The target was the DUF7167 domain-containing protein: MSEFNSIKVRLKLSIGFVIGNQEEDLLLSDYISEEEWNALGFFEKQEFVEKEILQEWANGYIEKSAEVLE

The starting antibody Fv, with heavy and light chains each numbered sequentially, was: VH: EVQLQQSGAELVKAGASVKLSCPASGLILLSYSIHWVKQRPEQGLEWIGRIFPETGSTKFDPKFQGKATITADTSSNTAYLQLSSLTSEDTAVYYCARQKKTGLGYWGQGTTLTVSS VL: DIQMTQSSSSFSVSLGDRVTITCKATEDRSSSLAWYQQKPGSAPRLLISGATILETGVPSRFSGSGSGKDYTLSITSLQTEDVATYYCQQLKGPRITFGGGTKLEIK

Predicted structure:
Amino acid sequence: MSEFNSIKVRLKLSIGFVIGNQEEDLLLSDYISEEEWNALGFFEKQEFVEKEILQEWANGYIEKSAEVLE
Amino acid sequence: EVQLQQSGAELVKAGASVKLSCPASGLILLSYSIHWVKQRPEQGLEWIGRIFPETGSTKFDPKFQGKATITADTSSNTAYLQLSSLTSEDTAVYYCARQKKTGLGYWGQGTTLTVSS
Amino acid sequence: DIQMTQSSSSFSVSLGDRVTITCKATEDRSSSLAWYQQKPGSAPRLLISGATILETGVPSRFSGSGSGKDYTLSITSLQTEDVATYYCQQLKGPRITFGGGTKLEIK
């Protein structure tokens, strides 16, 4: 197994209640190939993790809606 | 009431392409991953792929690479599945579903696609 | 590549039975394990997420359990409306894999 395939991303979510806290370790290689990852600069790697992994994951635990009542 | 109201049944000739739609009401799709699932007659569920509409990022089962394209239109709150180079193996019901936590919590009613020779 | 194996494609059951459906996964990811019920002509319905967490509106006679790579869905007093096909599912990153399904049939 390549070293890339073992890289983990630790995700944490807090909404102000302990019962709502979520934490999970995911594999980076499930989201991006080594070639694509190595093509990213330092800040781009962090942006990828936050927007492509963290945001999708966190949104799964948050249900939001709004409706104008007429 | 949350609904994924899929487009109606399609009859399409082999070799053509089709684009199936999954408009949503009662929820905003933009922030949630949308998956597409295939089910052939009397068969099990096959995952096709998913889109995260907020970023436009897609992932597919290798079986569907090059066959399927998944897009989303945030202005119309609609996800789409396009299938190309249709064959009889593509005859199936196609479901769209919204991810909830680690599962698919909301499902459309399915669109039946029939591919004729 | 993740694979999910359901050991039986069908069971013959009687009303009131305790029914256990099994699913074997290639990876130990209980937090991602889900169960679905599908009746003919309808979309699947999510019953259980996280291997053990019952979804809102699902009858309490349904339960999920499992450890390692082996998972079970149990129905403790089978009702007529429970006659359906049941699928397990695992999520790994953005990817979903379904089991082959287990169909319940009344004797």

All structures and binding effects here were computed rather than measured, and may be mistaken.

The first candidate, heavy Ser31Asp in CDR-H1, scored level with the starting design, which remained the template. Both residues hydrogen-bonded to target Asn59 through their backbone, a contact that needs no particular side chain. Elsewhere, light Lys92 gained a salt bridge to target Asp30, while light Arg29 lost one to target Glu24.

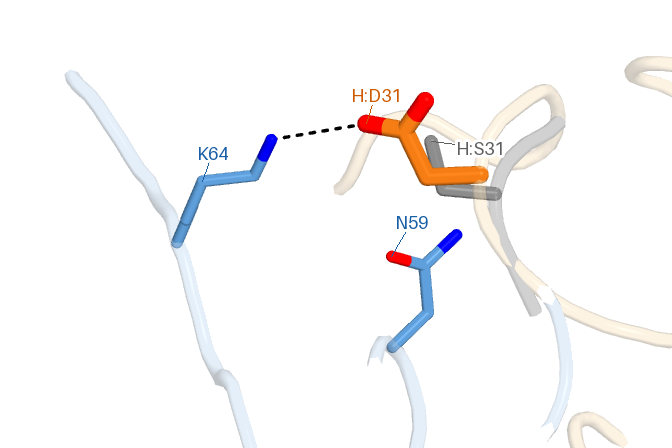
Heavy Ser31Asp is shown with the old side chain in gray, the new one in orange, and target Asn59 and Lys64 in blue. These views use one predicted model apiece and draw its polar contacts as dashes; the description keeps to bonds found in a majority of the models.

Combining heavy Phe52Lys and Glu54Gln with light Lys92Tyr and Pro94Leu was expected to reduce affinity. Heavy Phe52 had rested against Gln55 and Glu56 on a target helix, whereas the lysine formed salt bridges to Glu52 and Glu56. The pose shifted, light Tyr92 reached target Ser29, Ser33 and Glu34, and heavy Arg50 lost its bridge to Glu56. New charge pairs may not have repaid the disruption, though no single swap could be blamed.

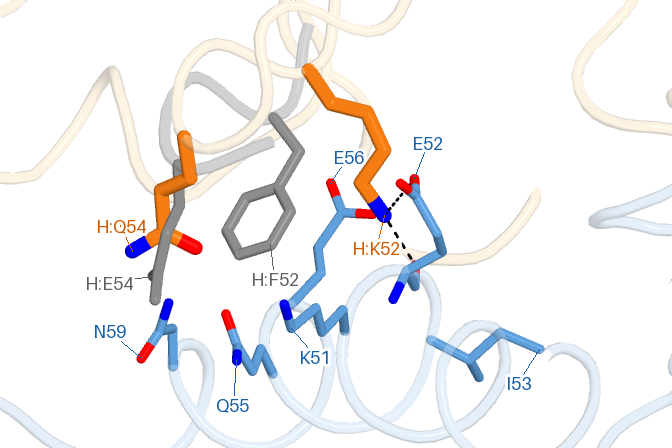
Heavy Phe52Lys and Glu54Gln are shown with target Lys51, Glu52, Ile53, Gln55, Glu56 and Asn59.

Light Leu91Lys, in CDR-L3, scored above the template and replaced it. The leucine had made no steady contact, while the lysine grazed target Tyr31 and Glu56. Light Arg29 gained a salt bridge to target Asp30, although heavy Lys59 lost hold of target Tyr31 and heavy Lys101 lost its backbone bond to target Gly60. A positive charge near acidic Glu56 plausibly helped more than such faint contact suggested.

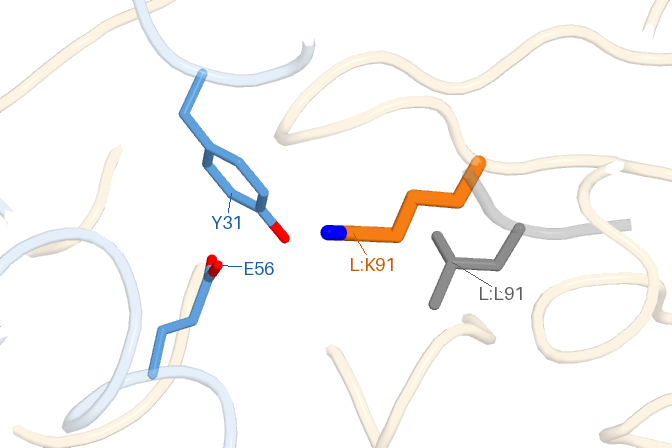
Light Leu91Lys is shown with target Tyr31 and Glu56.

A candidate carrying heavy Tyr32Leu, Ser33Asn and Ser57Gln with light Arg29Gly scored below the template. Heavy Tyr32 had lain against target Asn59 and hydrogen-bonded to the backbone of Ile62, but leucine hardly reached Asn59. Heavy Asn33 found hydrogen bonds of its own, heavy Gln57 touched target Glu52 without the serine's bond, and light Gly29 gave up the bridge to Asp30. Any of these losses could have contributed.

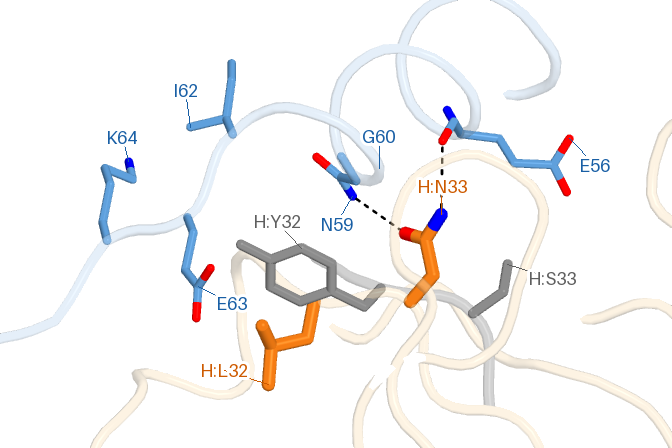
Heavy Tyr32Leu and Ser33Asn are shown with target Glu56, Asn59, Gly60, Ile62, Glu63 and Lys64.

Heavy Lys101Arg, in CDR-H3, left predicted affinity about the same and was not kept. Both long, positive side chains lay against target Gly60 and Tyr61, so either seemed adequate there.

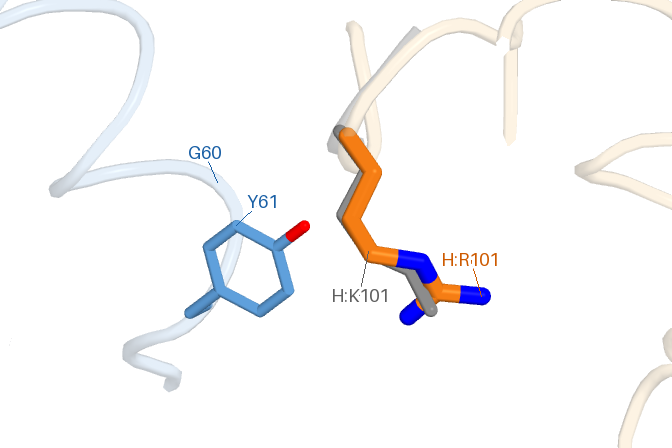
Heavy Lys101Arg is shown with target Gly60 and Tyr61.

Together, heavy Ser31Glu, Arg50Gln and Glu54Phe and light Gly93Asp were expected to reduce affinity sharply. No reliable pose emerged, so new contacts could not be read. The swaps removed the arginine that paired with target Glu56 and placed an acid where glycine had skimmed target Asp30. Both were plausible electrostatic penalties, but neither was tested alone.

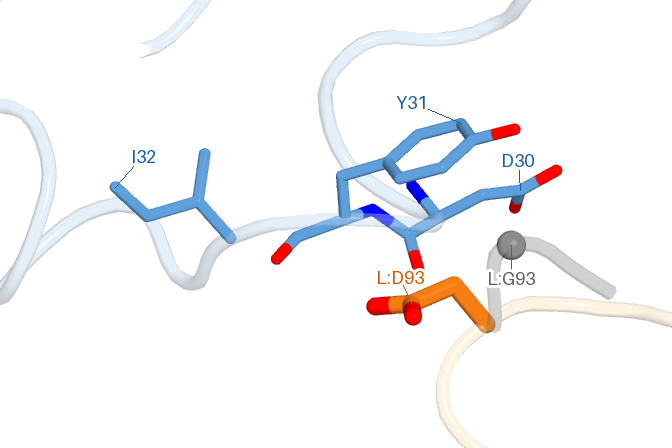
Light Gly93Asp is shown with target Asp30, Tyr31 and Ile32, with the variant laid onto the earlier design's pose.

Heavy Ser31Asp returned alongside light Ser31Lys, Lys92Tyr and Ile96Leu, and this candidate was expected to enhance affinity. It became the template. Heavy Asp31 kept the backbone bond to target Asn59, and heavy Lys101 recovered its bond to Gly60. Yet light Lys31 lost the serine's hydrogen bond to target Glu24, light Tyr92 only brushed Asp30, and neither residue at light 96 made steady contact. The contacts did not readily explain the gain, which belonged to the set as a whole.

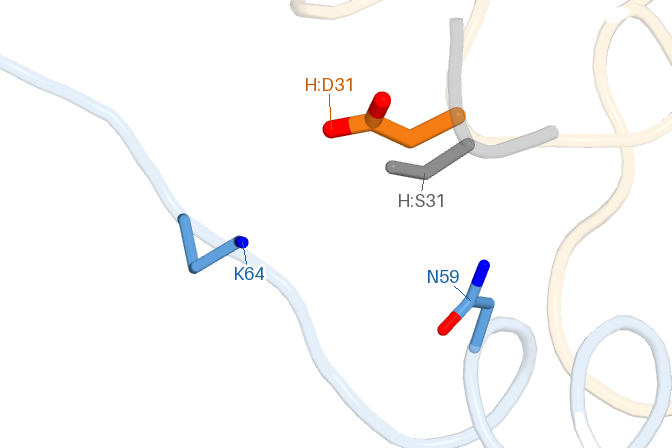
Heavy Ser31Asp is shown with target Asn59 and Lys64.

With light Ser32Gly, in CDR-L1, the candidate scored about even with the template and was set aside. Neither residue touched the target steadily. A salt bridge that light Lys91 made to target Glu56 in the template disappeared without apparent cost.

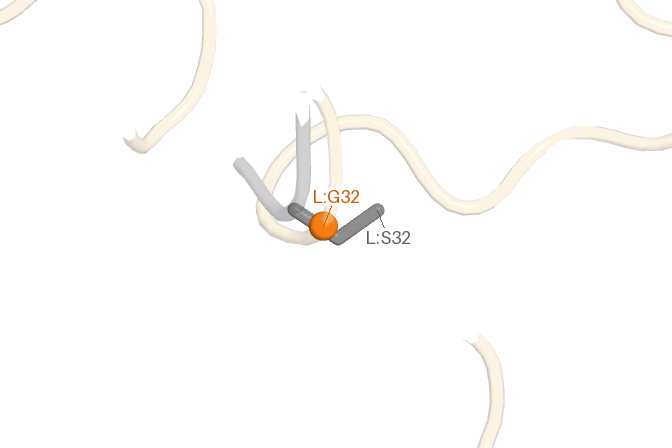
Light Ser32Gly is shown with no target residue close enough to be drawn.

Heavy Gln99Asn and Lys100Asn, joined by light Arg29Tyr and Gly93Val, scored far below the template, and the complex could not be modelled with confidence. Heavy Gln99 had hydrogen-bonded to the backbone of target Glu56 and leaned on Gly60, which the shorter asparagine might not manage. The set also removed two positive charges, including the partner of target Asp30, and added bulk at light 93. The causes could not be separated.

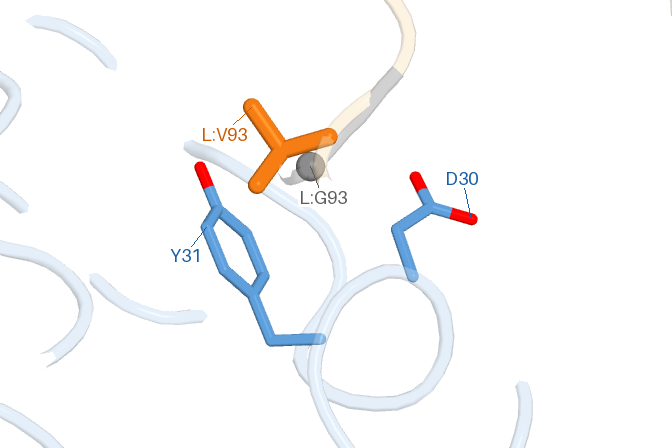
Light Gly93Val is shown with target Asp30 and Tyr31.

On its own, light Gly93Thr was expected to reduce affinity. Glycine had sat at the edge of target Asp30 and Tyr31, whereas threonine met Leu26 in a shifted pose. Heavy Ser57 lost its hydrogen bond to target Glu52, and heavy Thr55 left Lys51. Despite new salt bridges elsewhere, the result suggested that this turn needed glycine's small size or backbone freedom.

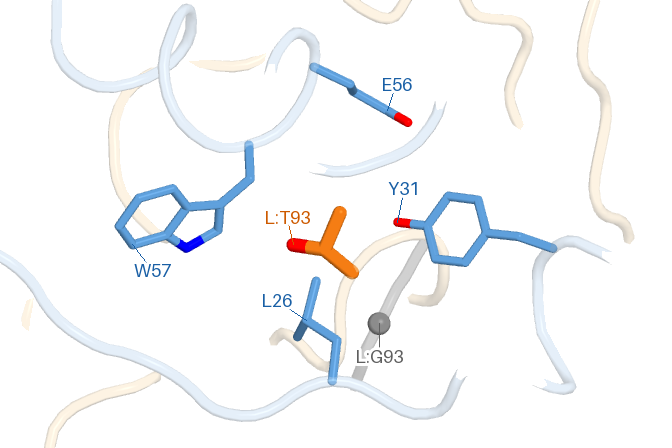
Light Gly93Thr is shown with target Leu26, Tyr31, Glu56 and Trp57, with the old binder laid onto the new pose.

Heavy Glu54Leu, in CDR-H2, made no appreciable difference to expected affinity, and the template stood. Leucine rested on target Gln55 as glutamate had, suggesting that this contact did not depend on charge.

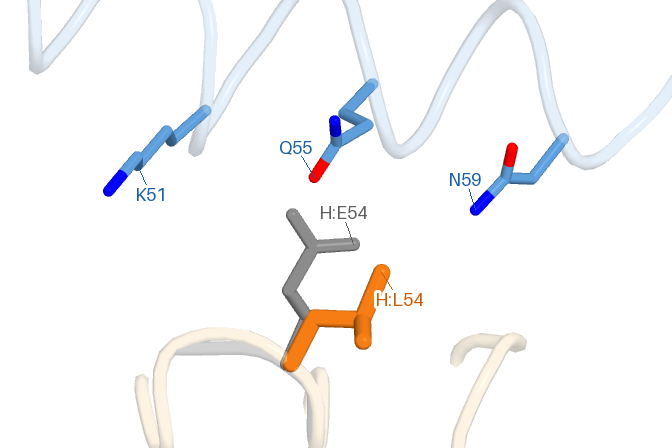
Heavy Glu54Leu is shown with target Lys51, Gln55 and Asn59.

Swapping heavy Tyr106Ser into CDR-H3 gave a candidate that scored below the template. Tyrosine had both pressed against and hydrogen-bonded to Glu63 in a target loop. Serine kept a hydroxyl but apparently lacked the reach to use it. Heavy Lys100 gained a salt bridge to Glu63, while heavy Tyr32 slipped off target Asn59 and light Lys91 lost its bridge.

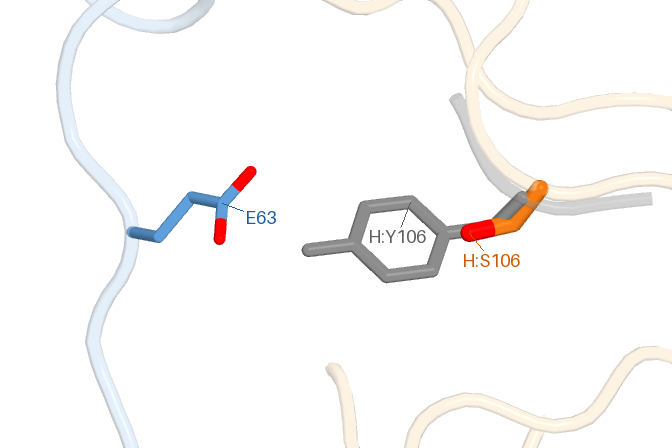
Heavy Tyr106Ser is shown with target Glu63.

For heavy Phe52Ala, the prediction was reduced affinity. The ring had covered target Gln55 and Glu56, whereas alanine merely grazed Glu52. Packing by heavy Tyr32, Thr55 and Tyr106 was lost too, so the broad aromatic face probably helped seat the surrounding loops.

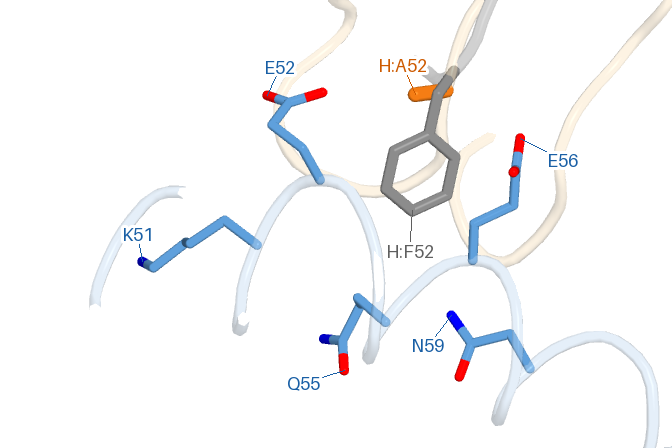
Heavy Phe52Ala is shown with target Lys51, Glu52, Gln55, Glu56 and Asn59.

Heavy Arg50Lys, also in CDR-H2, scored below the template. Lysine preserved the salt bridge to target Glu56, but light Lys91 lost its own, and heavy Tyr106 no longer packed against target Glu63. Charge alone seemed insufficient: arginine's flat guanidinium group, with its extra hydrogen-bond donors, may have held Glu56 in a better geometry.

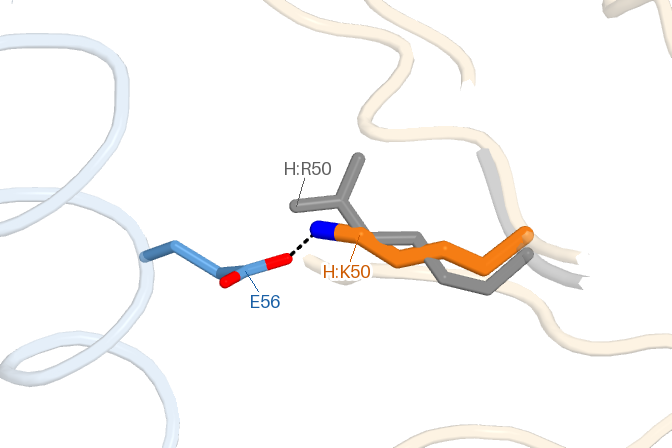
Heavy Arg50Lys is shown with target Glu56.

A candidate with heavy Phe52Leu and Ser57Thr plus light Arg29Gln and Gly93Ser was expected to reduce affinity greatly. Heavy Leu52 touched target Glu52 and Glu56 but not Gln55, and heavy Thr57 kept the bond to Glu52. Light Ser93 settled against target Tyr31, while light Gln29 lost the pairing with Asp30 and light Lys91 that with Glu56. The drop fitted earlier results at heavy 52 and light 93, without isolating either.

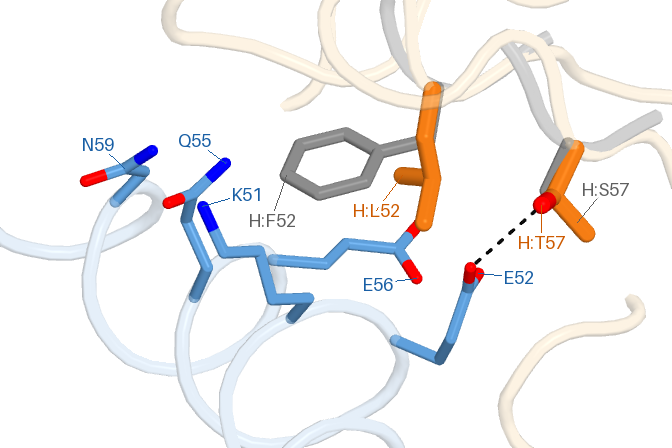
Heavy Phe52Leu and Ser57Thr are shown with target Lys51, Glu52, Gln55, Glu56 and Asn59.

Heavy Thr102Asn scored on a par with the template and was not adopted. Neither residue at this CDR-H3 position made lasting contact. Light Lys91 again lost its bridge to target Glu56, so that loss alone was a weak explanation for the setbacks in which it had appeared.

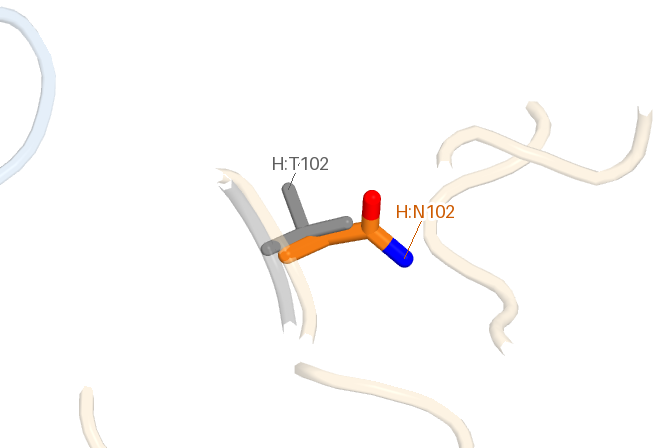
Heavy Thr102Asn is shown with no target residue close enough to be drawn.

Heavy Glu54Pro was expected to enhance affinity and became the template. Proline made less contact with target Gln55 than glutamate had, but heavy Tyr32 gained packing on target Gly60 and light Lys91 a hydrogen bond to target Tyr31. Since leucine had removed the same charge without benefit, a likelier reason was that proline's constrained backbone steadied CDR-H2.

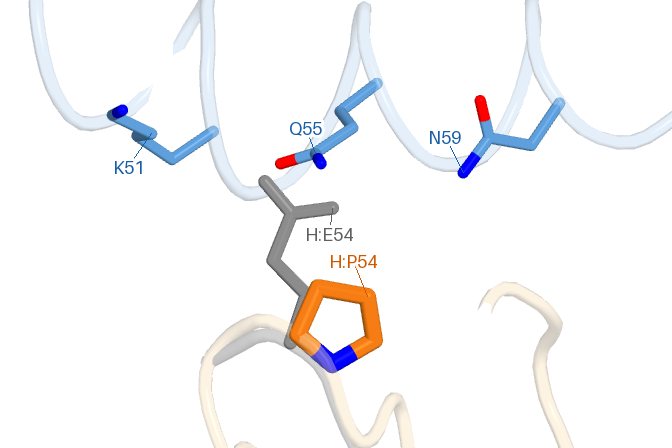
Heavy Glu54Pro is shown with target Lys51, Gln55 and Asn59.

That candidate was the best overall and scored far above the start. It carried heavy Ser31Asp and Glu54Pro with light Ser31Lys, Leu91Lys, Lys92Tyr and Ile96Leu. In its confidently modelled interface, heavy Asp31 also paired with target Lys64, and light Lys31 reached target Glu23 and Glu24.

Its sequence was: VH: EVQLQQSGAELVKAGASVKLSCPASGLILLDYSIHWVKQRPEQGLEWIGRIFPPTGSTKFDPKFQGKATITADTSSNTAYLQLSSLTSEDTAVYYCARQKKTGLGYWGQGTTLTVSS VL: DIQMTQSSSSFSVSLGDRVTITCKATEDRSKSLAWYQQKPGSAPRLLISGATILETGVPSRFSGSGSGKDYTLSITSLQTEDVATYYCQQKYGPRLTFGGGTKLEIK

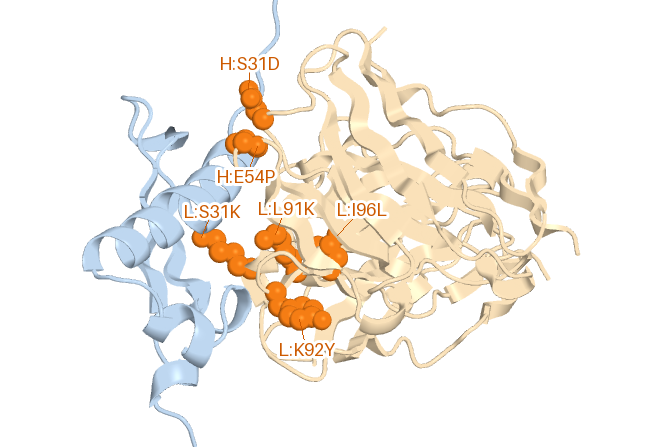
The whole final complex is shown with the target in pale blue, the binder in pale orange, and side chains that differ from the start as orange spheres.

The predictions favored a binder that met this target's acidic residues with well-placed positive and polar groups. Target Glu56 was central, engaged by arginine at heavy 50, lysine at light 91 and serine at heavy 33. Heavy Thr55 and Ser57 hydrogen-bonded to target Glu52, heavy Arg98 paired with Glu63, and light Arg29 paired with Asp30, although these positions were never changed singly.

The models also favored aromatic side chains with reach: phenylalanine at heavy 52 over target Gln55 and Glu56, and tyrosine at heavy 106 against Glu63. Heavy Tyr32 and Gln99 supplied bonds to the target backbone, with less direct evidence of their importance. Loop shape appeared to matter too, with proline preferred at heavy 54 and glycine at light 93, while heavy 101 and 102 and light 32 tolerated the swaps tried.

The predictions argued against shrinking the aromatics at heavy 52 and 106, replacing heavy Arg50 even with lysine, enlarging light Gly93, or accepting new salt bridges at the price of the established pose.